# Mutating a minibinder against LptE

The target is the bacterial LPS-assembly lipoprotein LptE.

Target sequence: MERRALALALLLSACGYRFSVGEAVLPEGIEAAYVPVFENRSGEPEAGAIFAEALAHALARSGRAAGPSAPARIEGEVVSLIASPVATQSDGRGVGVYRLRARIRLRLVRDGALLCSREMEEGEDYLPSRTLLELDASRRQAVRRLASRMMDRAVGVLATGCRPPSQPPLARAG

Starting minibinder: SRFSLEETAQFIADLSRQFGIPPEEIAYILMGTEGDPEAQRLRREIAANLTPEQREMYEKMTVDDVRDFLDELERRLQ

Computed backbone of the complex, before any changes:
Amino acid sequence: MERRALALALLLSACGYRFSVGEAVLPEGIEAAYVPVFENRSGEPEAGAIFAEALAHALARSGRAAGPSAPARIEGEVVSLIASPVATQSDGRGVGVYRLRARIRLRLVRDGALLCSREMEEGEDYLPSRTLLELDASRRQAVRRLASRMMDRAVGVLATGCRPPSQPPLARAG
Amino acid sequence: SRFSLEETAQFIADLSRQFGIPPEEIAYILMGTEGDPEAQRLRREIAANLTPEQREMYEKMTVDDVRDFLDELERRLQ
Repeated sequence: MERRALALALLLSACGYRFSVGEAVLPEGIEAAYVPVFENRSGEPEAGAIFAEALAHALARSGRAAGPSAPARIEGEVVSLIASPVATQSDGRGVGVYRLRARIRLRLVRDGALLCSREMEEGEDYLPSRTLLELDASRRQAVRRLASRMMDRAVGVLATGCRPPSQPPLARAG
Repeated sequence: SRFSLEETAQFIADLSRQFGIPPEEIAYILMGTEGDPEAQRLRREIAANLTPEQREMYEKMTVDDVRDFLDELERRLQ
């Protein structure tokens, strides 16, 4: 092995301590959180697991993933997941694309206490021309893409929108 | 795939009879545009209970085939 290749590998290792250093942090000094499977109120049976896995993956990329025994957790809920056609003028048939829209609720919880709650809503387009059998797979892939994109933003949403009340926390030590 | 309006109508009518659900509702369920959990549950139930002939059509029929049926049904009801 060349010494340059070894030195470069060492430098890459040293530079990779905190992938998302300087980006949004969770409120209340929380460095890491556990993500249980999301509650799922949608008609997509895998959505709860898909969103939870996407959030856990996003946390892991920034060094913020934790196991089930962690004092902090982010509890999610798939409030709705609705696919509807998007009409187009060029088609004459009215539909060239389906739009999947998700509403997600996130709750940051520490030691059983709710610190804050936020909602997110975004859309993802997918093609409707597949067979009826393949439509389920296409929609599921759209759910995965949407979940990945939404959960990449979830830490920032919690960091900027989840401000604790201005209260002295030390006076309430129990 | 390329199913005529008549072939699509027969497929939907058979499902309507089999599941006791109106044909227009079957069409909406098959297109998968409903976010309602009950509609999604019904879609899974239909897909799990197809005869071999119905499954062959389900695997080849497109959303456009079903939409064409729904458009024709709505035209006749005017």

All structures and binding outcomes here are computer predictions, not measurements.

## M61T

After M61T, the binder is predicted to bind more loosely than the starting design, which is our template until a variant improves on it. The binder's loop residue M61 packs on target L132, and their backbones share a hydrogen bond. The variant cannot be placed reliably, but short, branched threonine probably fails to cover the leucine as methionine does.

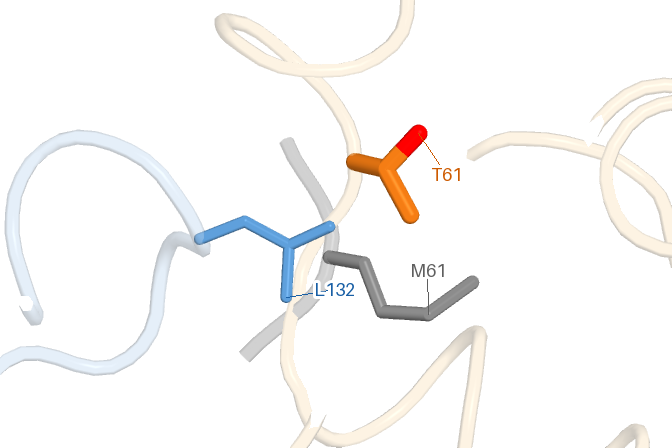
M61T beside target L132, with the old side chain gray, the new one orange and target residues blue. The close-ups each come from a single predicted structure, whose polar contacts are dashed; the discussion ignores those that don't recur across predictions.

## M31F/P37S/V63I

Against the template, M31F/P37S/V63I is predicted to be weaker. Binder P37, in helix 3, rests on target S42, while M31 and V63 only graze the area around target Y98 and L135. The variant's position is uncertain, and the loss cannot be assigned to any one mutation.

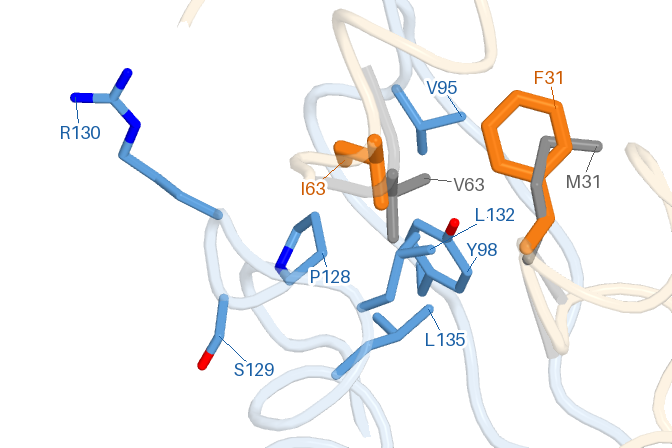
V63I and M31F near target Y98, R130, L132 and L135.

## L30K

The L30K form is expected to grip the target far less tightly. Binder L30, in helix 2, lies against target L132. No dependable complex emerges with lysine, presumably because it brings a charge into a leucine-to-leucine contact that works by excluding water.

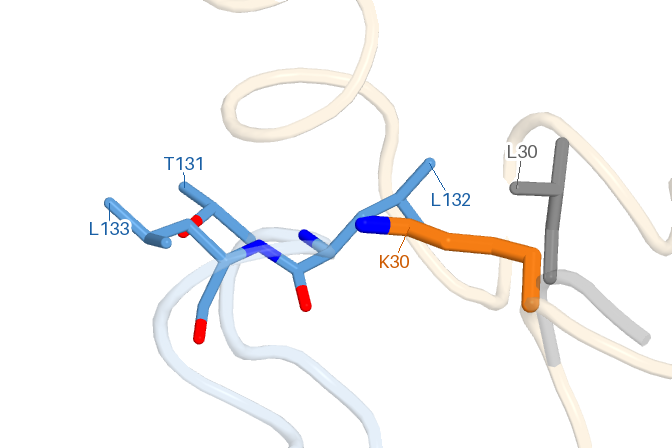
L30K overlaid on the template's pose, near target T131, L132 and L133.

## L30K/R43P

After L30K/R43P, the binder is predicted to bind far more loosely, and its placement is unresolved. Binder R43, in helix 3, hydrogen-bonds to the backbone of target L132 and forms a salt bridge with target D136. Proline can do neither and tends to disrupt helices, but L30K is very costly alone, so proline's share is unknown.

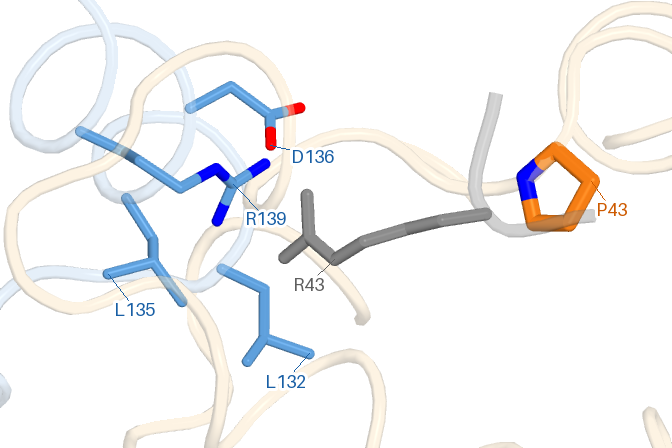
R43P overlaid on the template's pose, near target L132, D136 and R139.

## Y58V

Y58V comes out weaker than the template in the prediction. Binder Y58, in helix 4, packs on target L132 and L133 and makes a backbone hydrogen bond with the latter. There is no trustworthy pose to inspect, but valine is probably too small to replace the ring across both leucines.

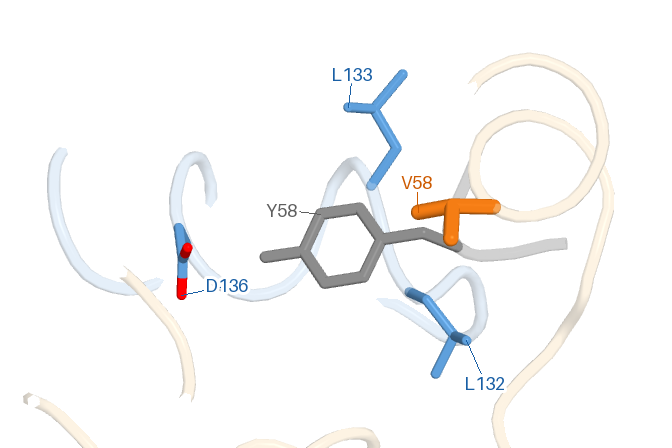
Y58V beside target L132, L133 and D136.

## L30Q/T33Q

The L30Q/T33Q form is modelled as holding the target far less tightly, with no settled pose. In the template, binder L30 covers target L132 and the loop residue T33 leans on target Y98. As with lysine, a polar group at position 30 may suit the leucine poorly, though T33Q could contribute too.

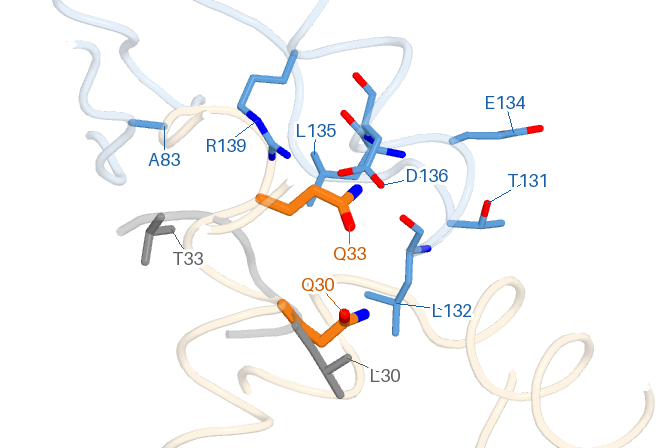
T33Q and L30Q overlaid on the template's pose, near target A83, L132 and L135.

## R43E

After R43E, the binder is expected to bind more loosely. Glutamate cannot donate arginine's hydrogen bond to the target L132 backbone, and it would face target D136 with a like charge. That is a plausible explanation, although the variant's docking is too uncertain to confirm it.

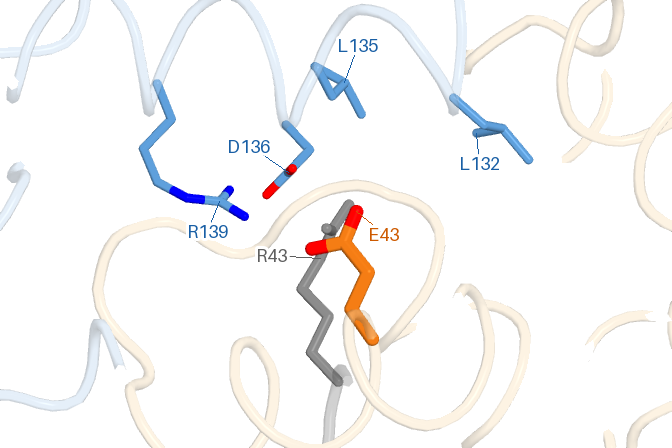
R43E near target L132, D136 and R139.

## F11L/Q40N

F11L/Q40N is predicted to be about equivalent to the template. Position 11, in binder helix 1, makes no lasting target contact with either residue. In helix 3, Q40 packs on target G43, whereas N40 merely brushes target R139. Binder E34 gains packing on target A83 and a salt bridge with R139, while binder E59 loses its backbone hydrogen bond to target T131. These changes may roughly cancel.

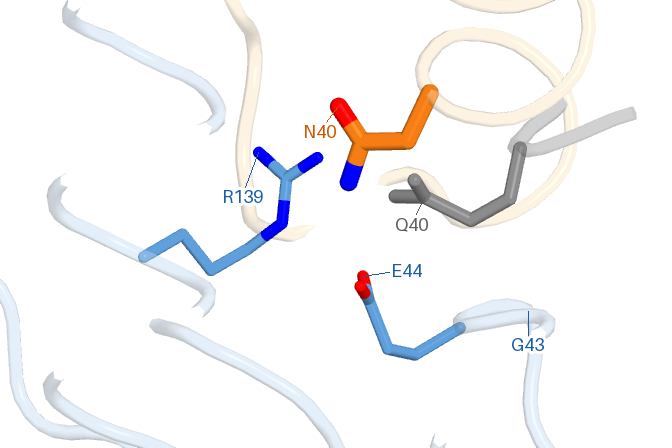
Q40N near target G43, E44 and R139.

## Q40L/R44I

The Q40L/R44I form is expected to grip the target more tightly, and it becomes the template. Binder L40 keeps glutamine's contact with target G43 and also reaches target E44 and R139. Binder I44 gives up arginine's hydrogen bond to the G43 backbone but packs on target E44 as well as P45. Binder P37 leaves target S42. Broader packing against this target loop probably outweighs the losses, though neither mutation is tested alone.

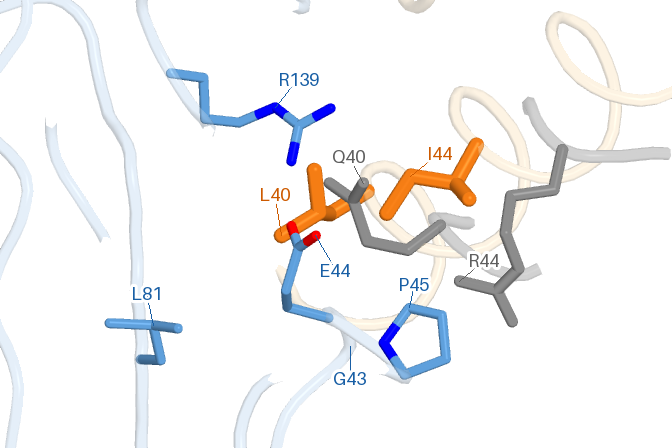
Q40L and R44I against target G43, E44, P45 and R139.

## G32Y

After G32Y, the binder is predicted to bind far more tightly, so this variant is the new template. Glycine in this binder loop hardly reaches target Y98. Tyrosine packs on both Y98 and A83 of the target's strands and hydrogen-bonds to the A83 backbone, while its own backbone bonds to Y98. Binder T33 and P37 pick up target V95 and I82, respectively, although L40 slips off target G43 and E44. The ring seems to fill space that glycine leaves empty, seating the loop on the sheet.

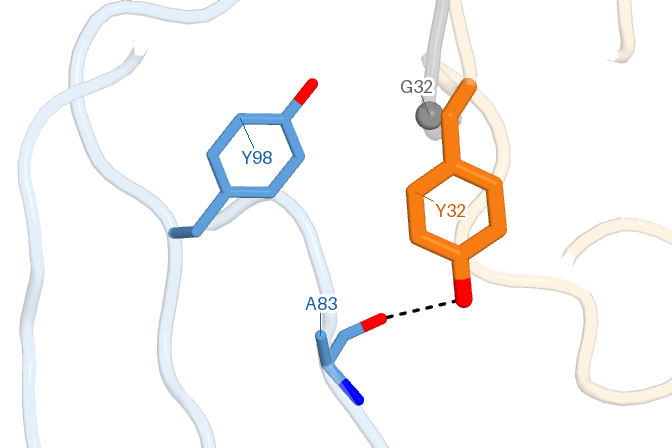
G32Y beside target A83 and Y98.

## V63Q

Relative to the template, V63Q is computed to be far weaker. Binder V63, in helix 5, now shares a backbone hydrogen bond with target R130. Glutamine has the same backbone, so that contact does not explain the loss, and the variant yields no credible pose. Perhaps a compact, nonpolar side chain is needed to hold the helix in place.

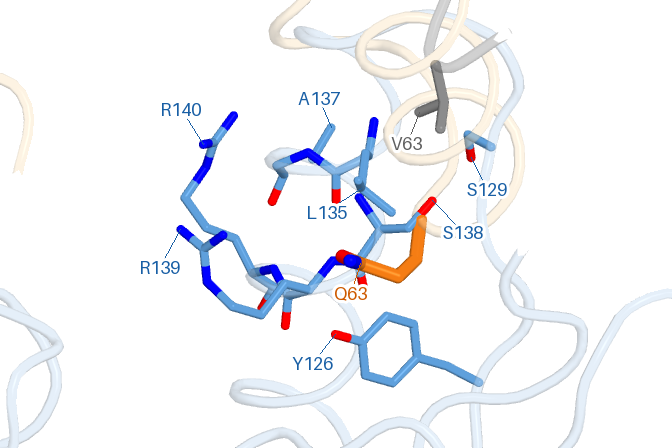
V63Q overlaid on the template's pose, near target Y126, S129 and L135.

## L40T/I44N/V63I

The L40T/I44N/V63I form is predicted to grip the target more tightly and takes over as the template. Binder T40 packs on target G43, where L40 lay on target R139. I44 offered only packing, whereas N44 stays on target P45 and hydrogen-bonds to the target's G43 backbone, E44 and R139. Binder I63 keeps the backbone bond to target R130.

Elsewhere, binder Y32 gains packing on R139 and loses its hydrogen bond to target A83, which now bonds to the backbone of binder G35. Binder R43 adds packing on target D136, while T33 loses target V95 and R67 loses a hydrogen bond to target R93. Asparagine's amide, both donor and acceptor, looks well suited to this polar patch, but the gain belongs to the three mutations together.

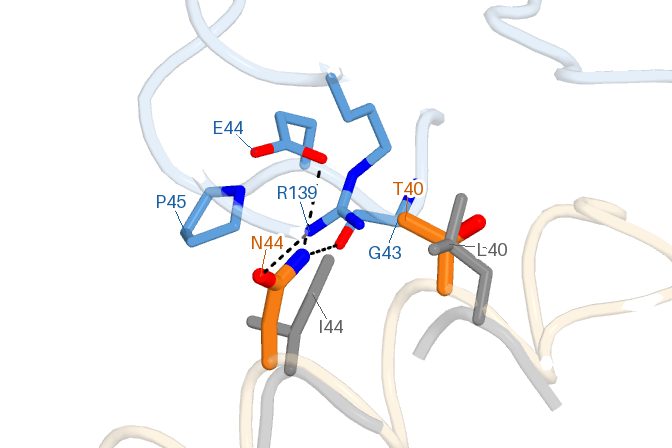
I44N and L40T near target G43, E44, P45 and R139.

## R43Q/D64E

After R43Q/D64E, the binder is expected to bind far more loosely. Binder Q43 hydrogen-bonds to target D136 and R139 but lacks arginine's salt bridge and its bond to the target L132 backbone. In helix 5, D64 has a salt bridge and a backbone hydrogen bond with target R93; E64 loses both and remains near the like charge of target D91. Binder R67 also leaves R93. Two ion pairs disappear together, so either mutation could be responsible.

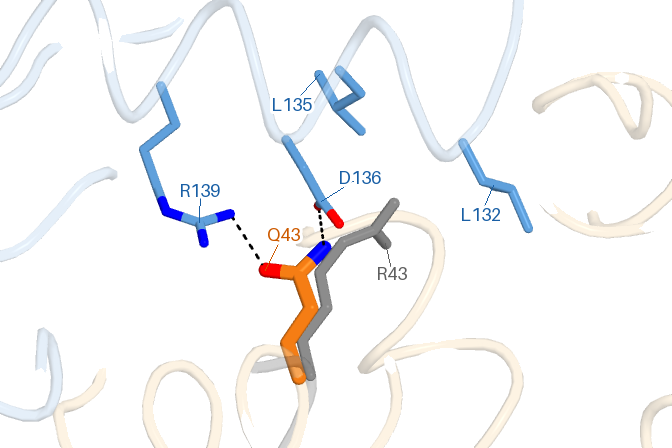
R43Q near target L132, D136 and R139.

## R43H

Compared with the template, R43H is predicted to be far weaker. Histidine, shorter and mostly uncharged, keeps no stable contact with the target. Binder Y58 also loses its hold on target D136 and its backbone bond with target L133. Arginine thus appears to support its neighbor's contacts as well as its own, despite lying close to the positive charge of target R139.

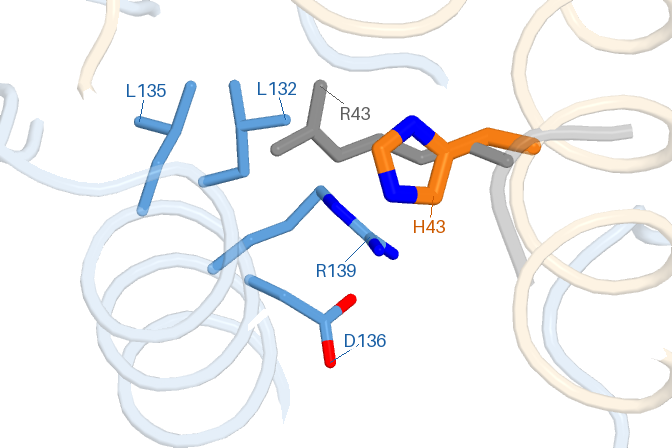
R43H near target L132, D136 and R139.

## Y58L

The Y58L form is expected to hold the target far less tightly. In this template, binder Y58 packs on target L132, L133 and D136 and also hydrogen-bonds to D136. The leucine variant finds no convincing placement. Since valine also loses ground, hydrophobicity alone seems insufficient, and the ring, its hydroxyl or both probably matter.

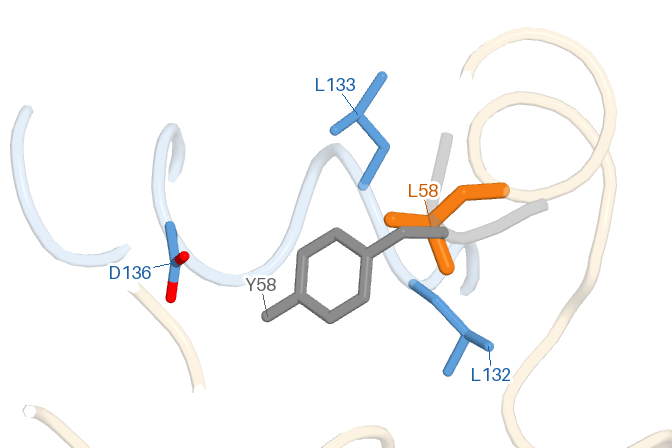
Y58L beside target L132, L133 and D136.

## F11L

After F11L, the binder is predicted to bind much as before, and the template stays. Binder F11 only skims target L132, and leucine makes no persistent contact, so there is apparently little to lose here.

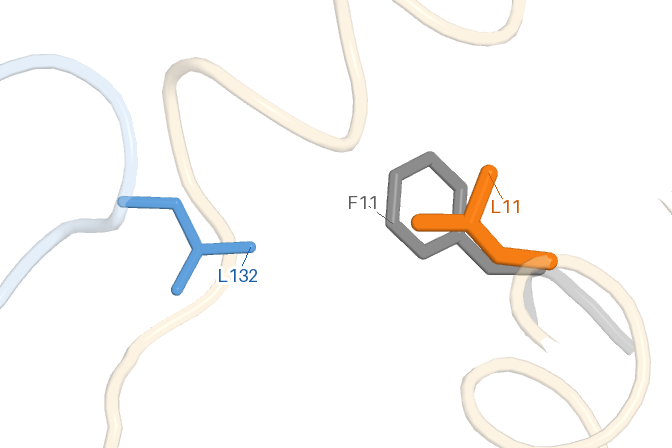
F11L near target L132.

## E34W/R43F

E34W/R43F is modelled as far weaker than the template. Binder E34 rests on target P85, whereas W34 packs on target L135 and R139. Binder F43 lies against target D136 and R139 but cannot make arginine's polar bonds. The whole binder shifts, and its Y32 and Y58 lose hydrogen bonds to target Y98, L133 and D136. The new aromatic packing seems a poor substitute, though the two mutations cannot be separated.

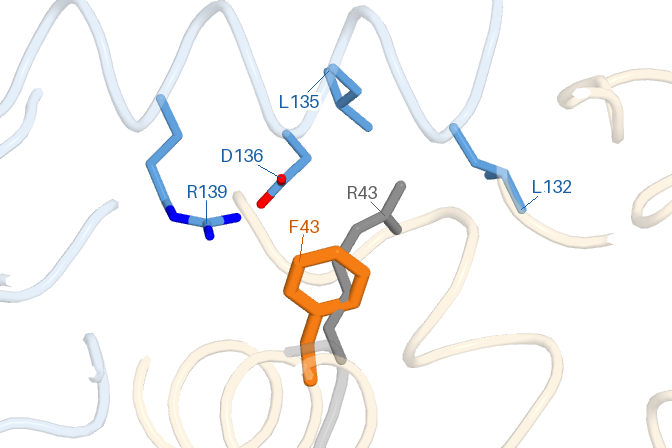
R43F near target L132, L135, D136 and R139.

## The final design

The best design is the L40T/I44N/V63I variant, which differs from the start by G32Y/Q40T/R44N/V63I. It is predicted to bind far more tightly than the starting design, with a confidently modelled interface.

Final sequence: SRFSLEETAQFIADLSRQFGIPPEEIAYILMYTEGDPEATRLRNEIAANLTPEQREMYEKMTIDDVRDFLDELERRLQ

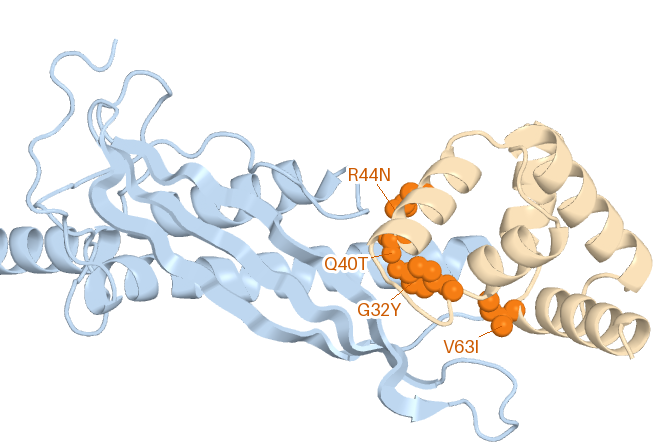
The final complex, with the target pale blue, the binder pale orange and the side chains that differ from the start as orange spheres.

## What LptE wants from a binder

The predictions favor a nonpolar cover over target L132 and L133, supplied by binder L30, M61 and Y58, with V66 alongside. Beside it, target D136 is best met by arginine at binder position 43 and tyrosine at 58. Every variant replacing either residue is predicted to bind less well.

On the target's strands, the models favor tyrosine at binder position 32, packed against target Y98; this is the one large gain traceable to a single mutation. Target G43, E44, P45 and R139 accept more than one solution, with T40 and N44, introduced together with I63, preferred to L40 and I44. Binder position 63 appears to suit valine or isoleucine. Binder D64, D68 and D71 form salt bridges with target R93, although none is tested alone, and position 11 tolerates leucine.

The predictions argue against charged or polar residues at binder positions 30 and 63, smaller side chains at 58 and 61, and trading the R43 salt bridge for neutral hydrogen bonds or aromatic bulk.